Interviewer: The target is a PE domain-containing protein from Amycolatopsis, possibly just one domain of it: MATGGADPAGSGFAMDAAGLTAVIRLWEDQLAQVVADGREIEEILAVFRAPGTDPASVEYAAAGADSLRTLREQNESMRRYVQDYLGRLRTARDRTVEADRANADLGRLR

The starting antibody Fv, numbered sequentially along each chain, is: VH: EVQLLESGGGLVQPGGSLRLSCAASGLTFSDGLLTWVRQAPGKGLEWVSGINVRLNKKYYADSVKGRFTISRDNSKNTLYLQMNSLRAEDTAVYYCAKDEKRTTTLDYWGQGTLVTVSS VL: DIQMTQSPSSLSASVGDRVTITCRSSQGIGAYLAWYQQKPEKAPQSLIYAASILHSGVPSRFSGSGSGTDFTLTISNLQPEDFATYYCQQYLSNPYTFGGGTKVEIK

Designer: Every structure and binding outcome here is a computed prediction, with nothing measured in an assay.

Interviewer: I'm deciding whether to order heavy-chain R102L. Is it predicted to bind better or worse than the starting design?

Designer: Far worse. In CDR-H3, Arg102 forms salt bridges with target Asp37 and Glu40, hydrogen-bonds to Gln33 and rests against Ala36. Leucine can supply neither the charge nor the hydrogen bond, and the mutant has no reliable docked position. I infer that this acidic patch needs a positive partner. The starting design remains the parent.

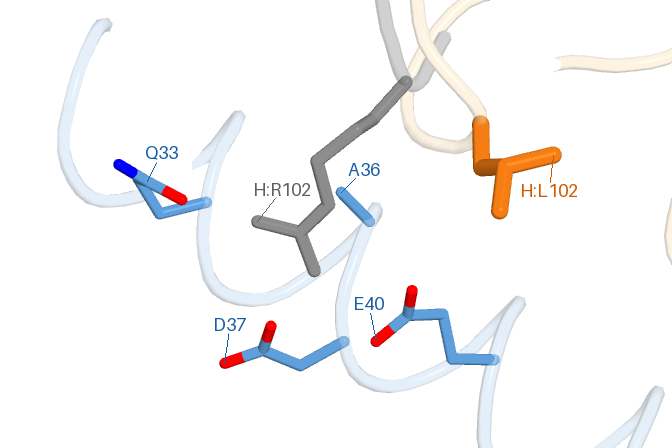
Heavy-chain R102L overlaid on the parent's pose near target Gln33, Ala36, Asp37 and Glu40, with the old side chain gray, the new one orange and target residues blue. The close-ups each come from a single predicted structure, whose polar contacts are dashed; the text counts only contacts that most of the models share.

Interviewer: Would light-chain I53R help or hurt the interaction?

Designer: It is predicted to hurt badly. Ile53, in CDR-L2, makes a hydrophobic contact with target Leu31. The arginine mutant cannot be placed with confidence, so I have no new contacts to read. A long, charged side chain is probably a poor partner for that leucine. Ile53 stays.

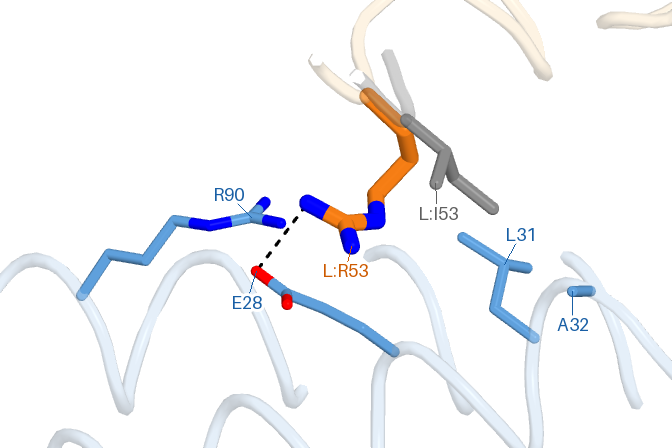
Light-chain I53R with target Glu28, Leu31, Ala32 and Arg90.

Interviewer: Would light-chain Y32K bind better or worse than the parent?

Designer: Worse, by prediction. This CDR-L1 tyrosine lies against target Gly38 and Arg39 and hydrogen-bonds to the backbone of both. With lysine, the binder's position becomes uncertain. Glycine leaves room for a flat ring to approach the helix, and a flexible, charged chain presumably cannot fill that role. The parent keeps Tyr32.

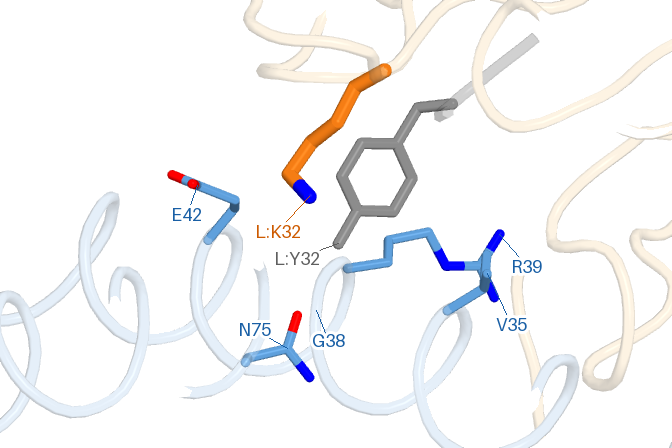
Light-chain Y32K with target Val35, Gly38, Arg39, Glu42 and Asn75.

Interviewer: Is light-chain G30Y one to order?

Designer: Yes, predicted binding improves. Gly30, in CDR-L1, has no lasting contact with the target, whereas tyrosine reaches target Arg72 and Glu76 and hydrogen-bonds to Glu73. Elsewhere, heavy-chain Arg102 and Thr104 pick up target Ala32 and Ala36 respectively, and light-chain Tyr96 settles against target Arg39, though light-chain Leu92 loses its backbone hydrogen bond to that arginine. The gain likely comes from covering unused surface. This mutant becomes the parent.

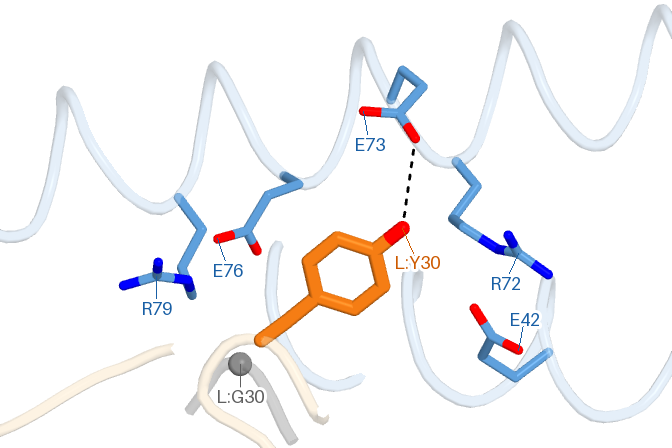
Light-chain G30Y with target Glu42, Arg72, Glu73, Glu76 and Arg79.

Interviewer: On this new parent, does light-chain I53R help or hurt?

Designer: It hurts severely in the prediction, as before. The isoleucine's contact with target Leu31 gives way to a complex with no dependable arrangement. The extra surface from light-chain Tyr30 apparently cannot compensate, so the edit is dropped.

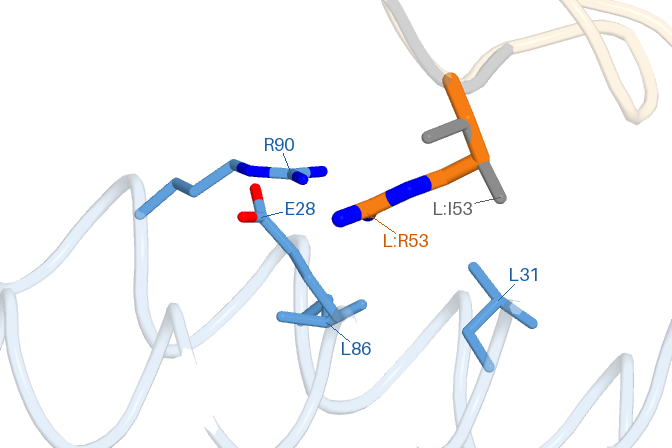
Light-chain I53R overlaid on the parent's pose, with target Glu28, Leu31, Leu86 and Arg90.

Interviewer: How does light-chain L92K compare with the parent?

Designer: It is predicted to bind better. Leu92, in CDR-L3, simply leans on target Glu42. Lysine keeps that contact and adds a salt bridge, while the backbone hydrogen bond to target Arg39 returns. Light-chain Ile53 also gains target Ala32, and the backbone of light-chain Gly66 bonds to target Gln83, while heavy-chain Arg102 leaves target Ala32. The lysine sits near target Arg72, a like charge, but pairing with Glu42 seems to outweigh that. Lys92 joins Tyr30 in the parent.

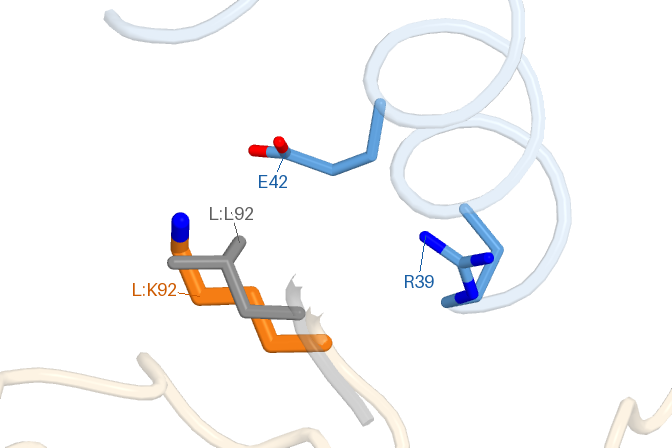
Light-chain L92K with target Arg39 and Glu42.

Interviewer: If I order heavy-chain R54S, should I expect better or worse binding?

Designer: Neither; the prediction is about the same. Arg54, in CDR-H2, forms a salt bridge with target Glu40, and serine makes no consistent contact. That bridge appears dispensable, perhaps because heavy-chain Arg102 also pairs with Glu40. With nothing gained, the parent keeps Arg54.

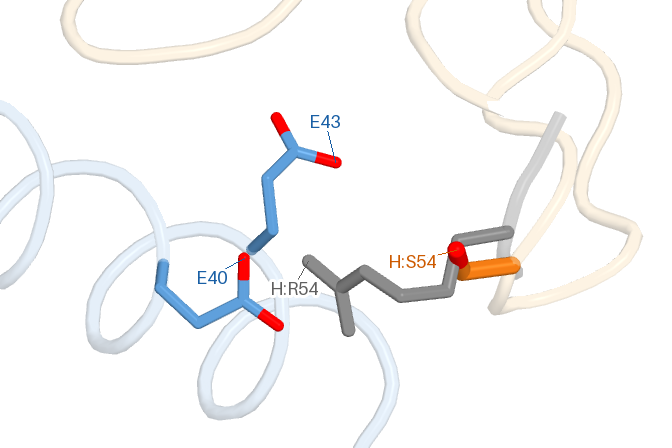
Heavy-chain R54S with target Glu40 and Glu43.

Interviewer: Does light-chain K92Y help or hurt?

Designer: It hurts predicted binding. Tyrosine still lies against target Glu42 and hydrogen-bonds to it, but the salt bridge and the backbone bond to target Arg39 are gone. A neutral hydrogen bond seems a poor substitute for the charge pair, even with the repulsion from target Arg72 removed. Lys92 stays.

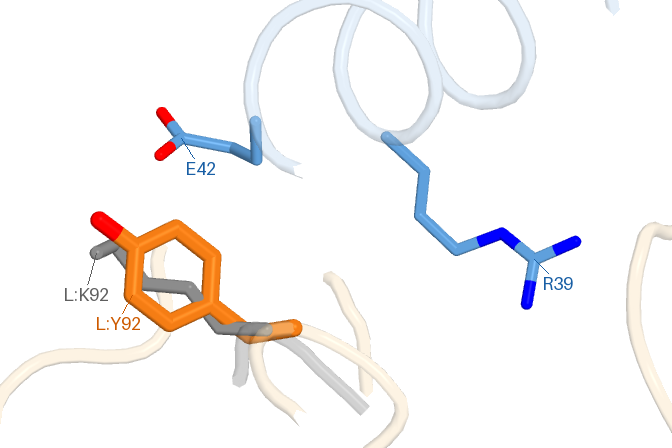
Light-chain K92Y with target Arg39 and Glu42.

Interviewer: Would heavy-chain R54K bind better or worse?

Designer: About the same, as modelled. Lysine takes over the salt bridge to target Glu40, and heavy-chain Arg102 gains a contact with target Ala36. Since arginine, lysine and serine all fare alike, position 54 looks tolerant. The parent is unchanged.

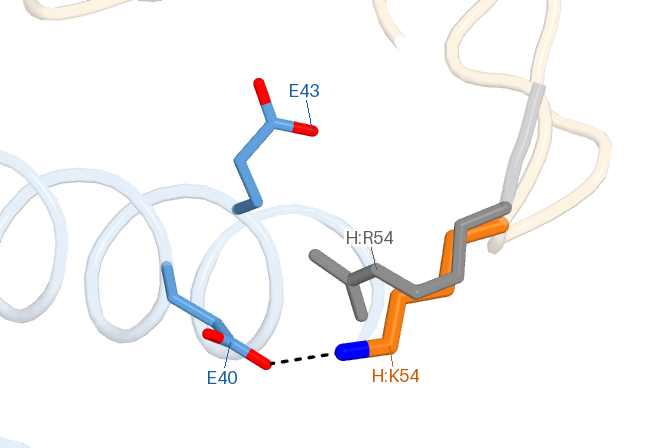
Heavy-chain R54K with target Glu40 and Glu43.

Interviewer: I'm weighing an order for light-chain Y32E. What is the prediction?

Designer: Binding drops sharply. In this parent, Tyr32 spans target Val35, Gly38, Arg39 and Glu42, with backbone hydrogen bonds to Gly38 and Arg39. Glutamate touches only Arg39, forming a salt bridge, and the binder shifts. Light-chain Ser52 and Ser56 find hydrogen bonds to target Gln83 and Glu28, but light-chain Tyr30 comes away from target Arg72 and Glu76, and heavy-chain Asn52 loses target Glu43. Both charges fare poorly here, suggesting that the ring's broad coverage matters. Tyr32 is retained.

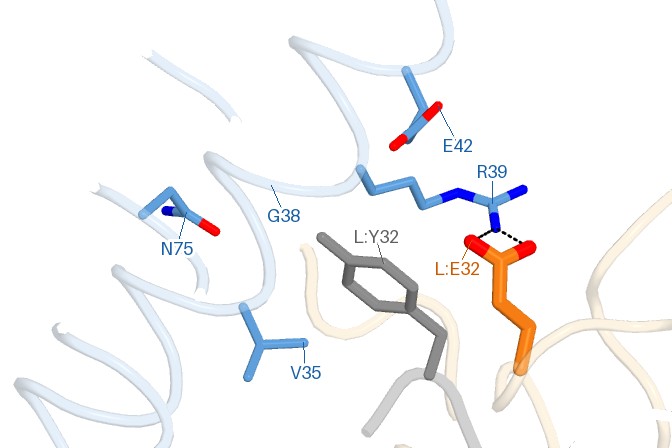
Light-chain Y32E with target Val35, Gly38, Arg39, Glu42 and Asn75.

Interviewer: Would light-chain K92P help or hurt?

Designer: Hurt, according to the prediction. Proline only grazes target Glu42 and has no charge to pair with it. Hydrogen bonds to target Arg39 disappear at light-chain positions 91, 92 and 96, and light-chain Tyr32 loses target Glu42. Heavy-chain Asp99 and Thr104 engage Arg39 instead, apparently without making up the loss. Proline's rigid backbone may disturb the loop as well. The parent keeps lysine.

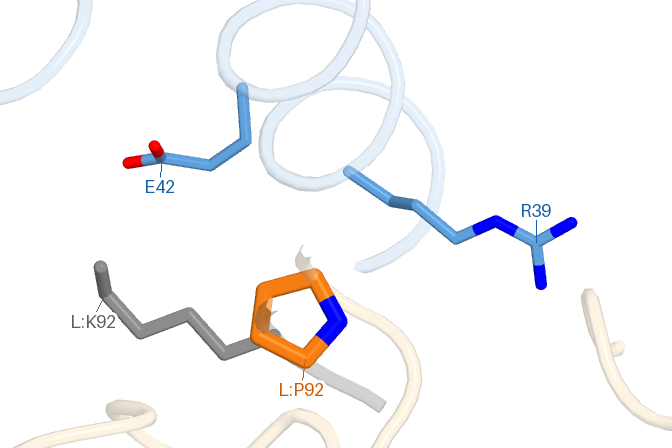
Light-chain K92P with target Arg39 and Glu42.

Interviewer: Is light-chain Y91F better or worse than the parent?

Designer: Better, in predicted binding. At this CDR-L3 position, both residues lie against target Arg39 and hydrogen-bond to it through their backbone, so the hydroxyl appears unnecessary. Heavy-chain Thr104 gains target Val35. Meanwhile, light-chain Tyr32 loses its bond to target Gly38 and its contact with Glu42, and light-chain Tyr49 loses target Ala32. These changes don't clearly explain the improvement. The parent now carries light-chain Tyr30, Phe91 and Lys92.

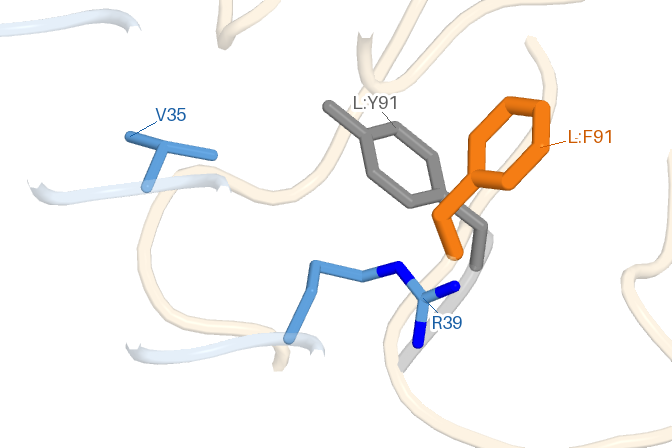
Light-chain Y91F with target Val35 and Arg39.

Interviewer: Should I order light-chain I53P?

Designer: No, it is predicted to bind far worse. Ile53 now covers target Glu28, Leu31 and Ala32, while proline reaches only Leu31 and may also strain CDR-L2. Taken with the arginine mutants, this suggests the site needs both hydrophobic character and isoleucine's reach. Ile53 remains.

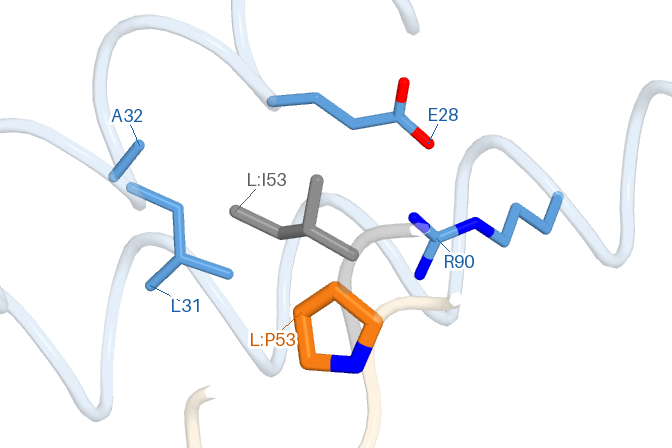
Light-chain I53P with target Glu28, Leu31, Ala32 and Arg90.

Interviewer: Does light-chain F91D help or hurt the interaction?

Designer: It does great harm to predicted binding. Aspartate forms a salt bridge with target Arg39 but gives up the ring contact and the backbone hydrogen bond. Light-chain Tyr30 and Tyr32 regain hydrogen bonds, while heavy-chain Arg54 and Thr104 lose packing against target Glu40 and Val35 respectively. As at light-chain position 32, Arg39 seems better served by an aromatic neighbor than by an opposite charge. Phe91 stays.

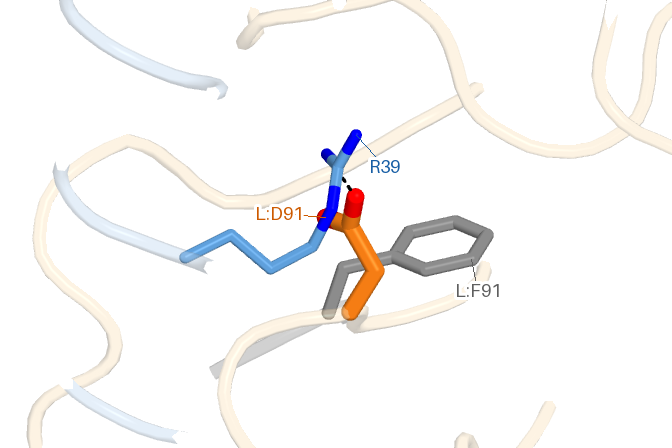
Light-chain F91D with target Arg39.

Interviewer: Would light-chain Y30H bind better or worse than the parent?

Designer: Neither; predicted binding is about level. Tyr30 rests on target Arg72 and Glu76. Histidine lets go of Arg72 but stays on Glu76 and adds a hydrogen bond to it, which may balance the loss. Either ring seems to serve, and the parent keeps tyrosine.

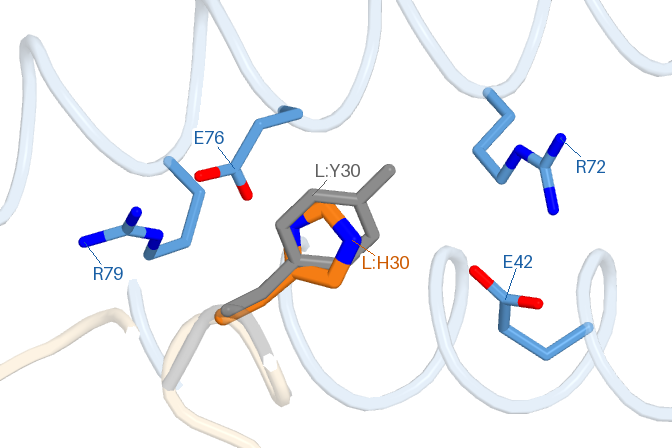
Light-chain Y30H with target Glu42, Arg72, Glu76 and Arg79.

Interviewer: What should I expect if I order heavy-chain R102K?

Designer: About the same predicted binding. Arginine touches target Ala36 and bridges to Asp37 and Glu40, whereas lysine pairs with target Asp29 instead. Given leucine's poor showing on the starting design, I infer that positive charge matters here more than the particular acidic partner. Arg102 is kept.

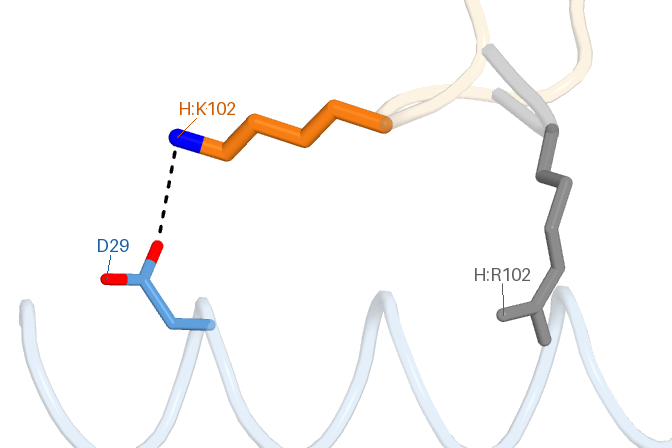
Heavy-chain R102K near target Asp29, with the parent overlaid on the mutant's pose.

Interviewer: Would light-chain K92L help or hurt on this parent?

Designer: It is predicted to hurt. Restoring leucine preserves the contact with target Glu42 but removes the salt bridge. Light-chain Phe91 also stops lying against target Arg39, although light-chain Tyr32 recovers its bond to target Gly38. Leucine, tyrosine and proline all trail lysine, which points to the charge as the useful feature. Lys92 stays.

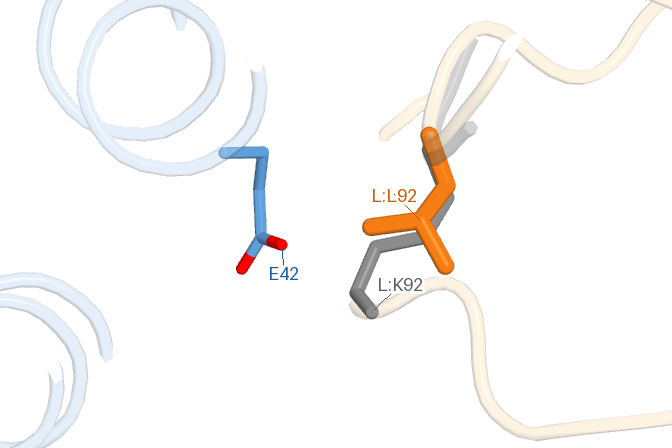
Light-chain K92L with target Glu42.

Interviewer: Does light-chain F91W bind better or worse than the parent?

Designer: Neither, by prediction. Tryptophan keeps both the ring contact and the backbone hydrogen bond with target Arg39. Light-chain Lys92 is no longer close to target Arg72, but that brings no evident benefit. The larger ring seems to fit without adding anything, so Phe91 remains.

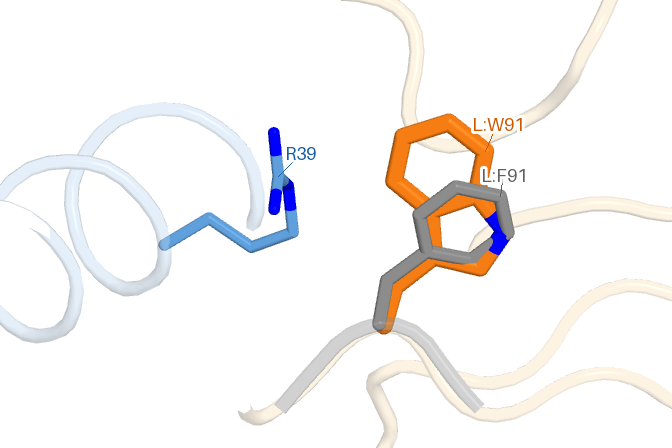
Light-chain F91W with target Arg39.

Interviewer: Which design comes out best overall?

Designer: The one with light-chain G30Y, Y91F and L92K and an unchanged heavy chain. It has a confidently modelled interface and is predicted to bind far better than the starting design. Its sequence is: VH: EVQLLESGGGLVQPGGSLRLSCAASGLTFSDGLLTWVRQAPGKGLEWVSGINVRLNKKYYADSVKGRFTISRDNSKNTLYLQMNSLRAEDTAVYYCAKDEKRTTTLDYWGQGTLVTVSS VL: DIQMTQSPSSLSASVGDRVTITCRSSQGIYAYLAWYQQKPEKAPQSLIYAASILHSGVPSRFSGSGSGTDFTLTISNLQPEDFATYYCQQFKSNPYTFGGGTKVEIK

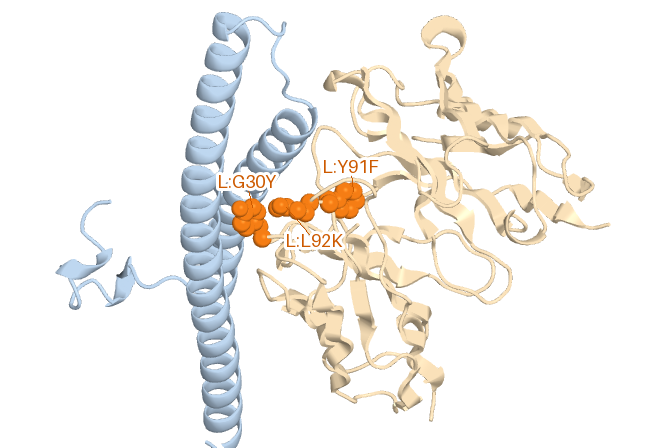
The whole final complex, with the target pale blue, the binder pale orange and the side chains that differ from the start as orange spheres.

Interviewer: What does this target want from a binder?

Designer: The predictions favor aromatic rings around target Arg39: tyrosine at light-chain 32, and phenylalanine or tryptophan at light-chain 91. They favor positive charge facing the helical surface's acidic residues, with lysine at light-chain 92 for target Glu42 and arginine or lysine at heavy-chain 102. Light-chain 53 does best with isoleucine against target Leu31, and light-chain 30 benefits from tyrosine or histidine reaching target Glu76. Heavy-chain 54 is forgiving.

They disfavor arginine or proline at light-chain 53, neutral replacements at light-chain 92 and leucine at heavy-chain 102. Avoid trading the rings at light-chain 32 and 91 for charged side chains, too: even where that creates a salt bridge to target Arg39, predicted binding falls steeply.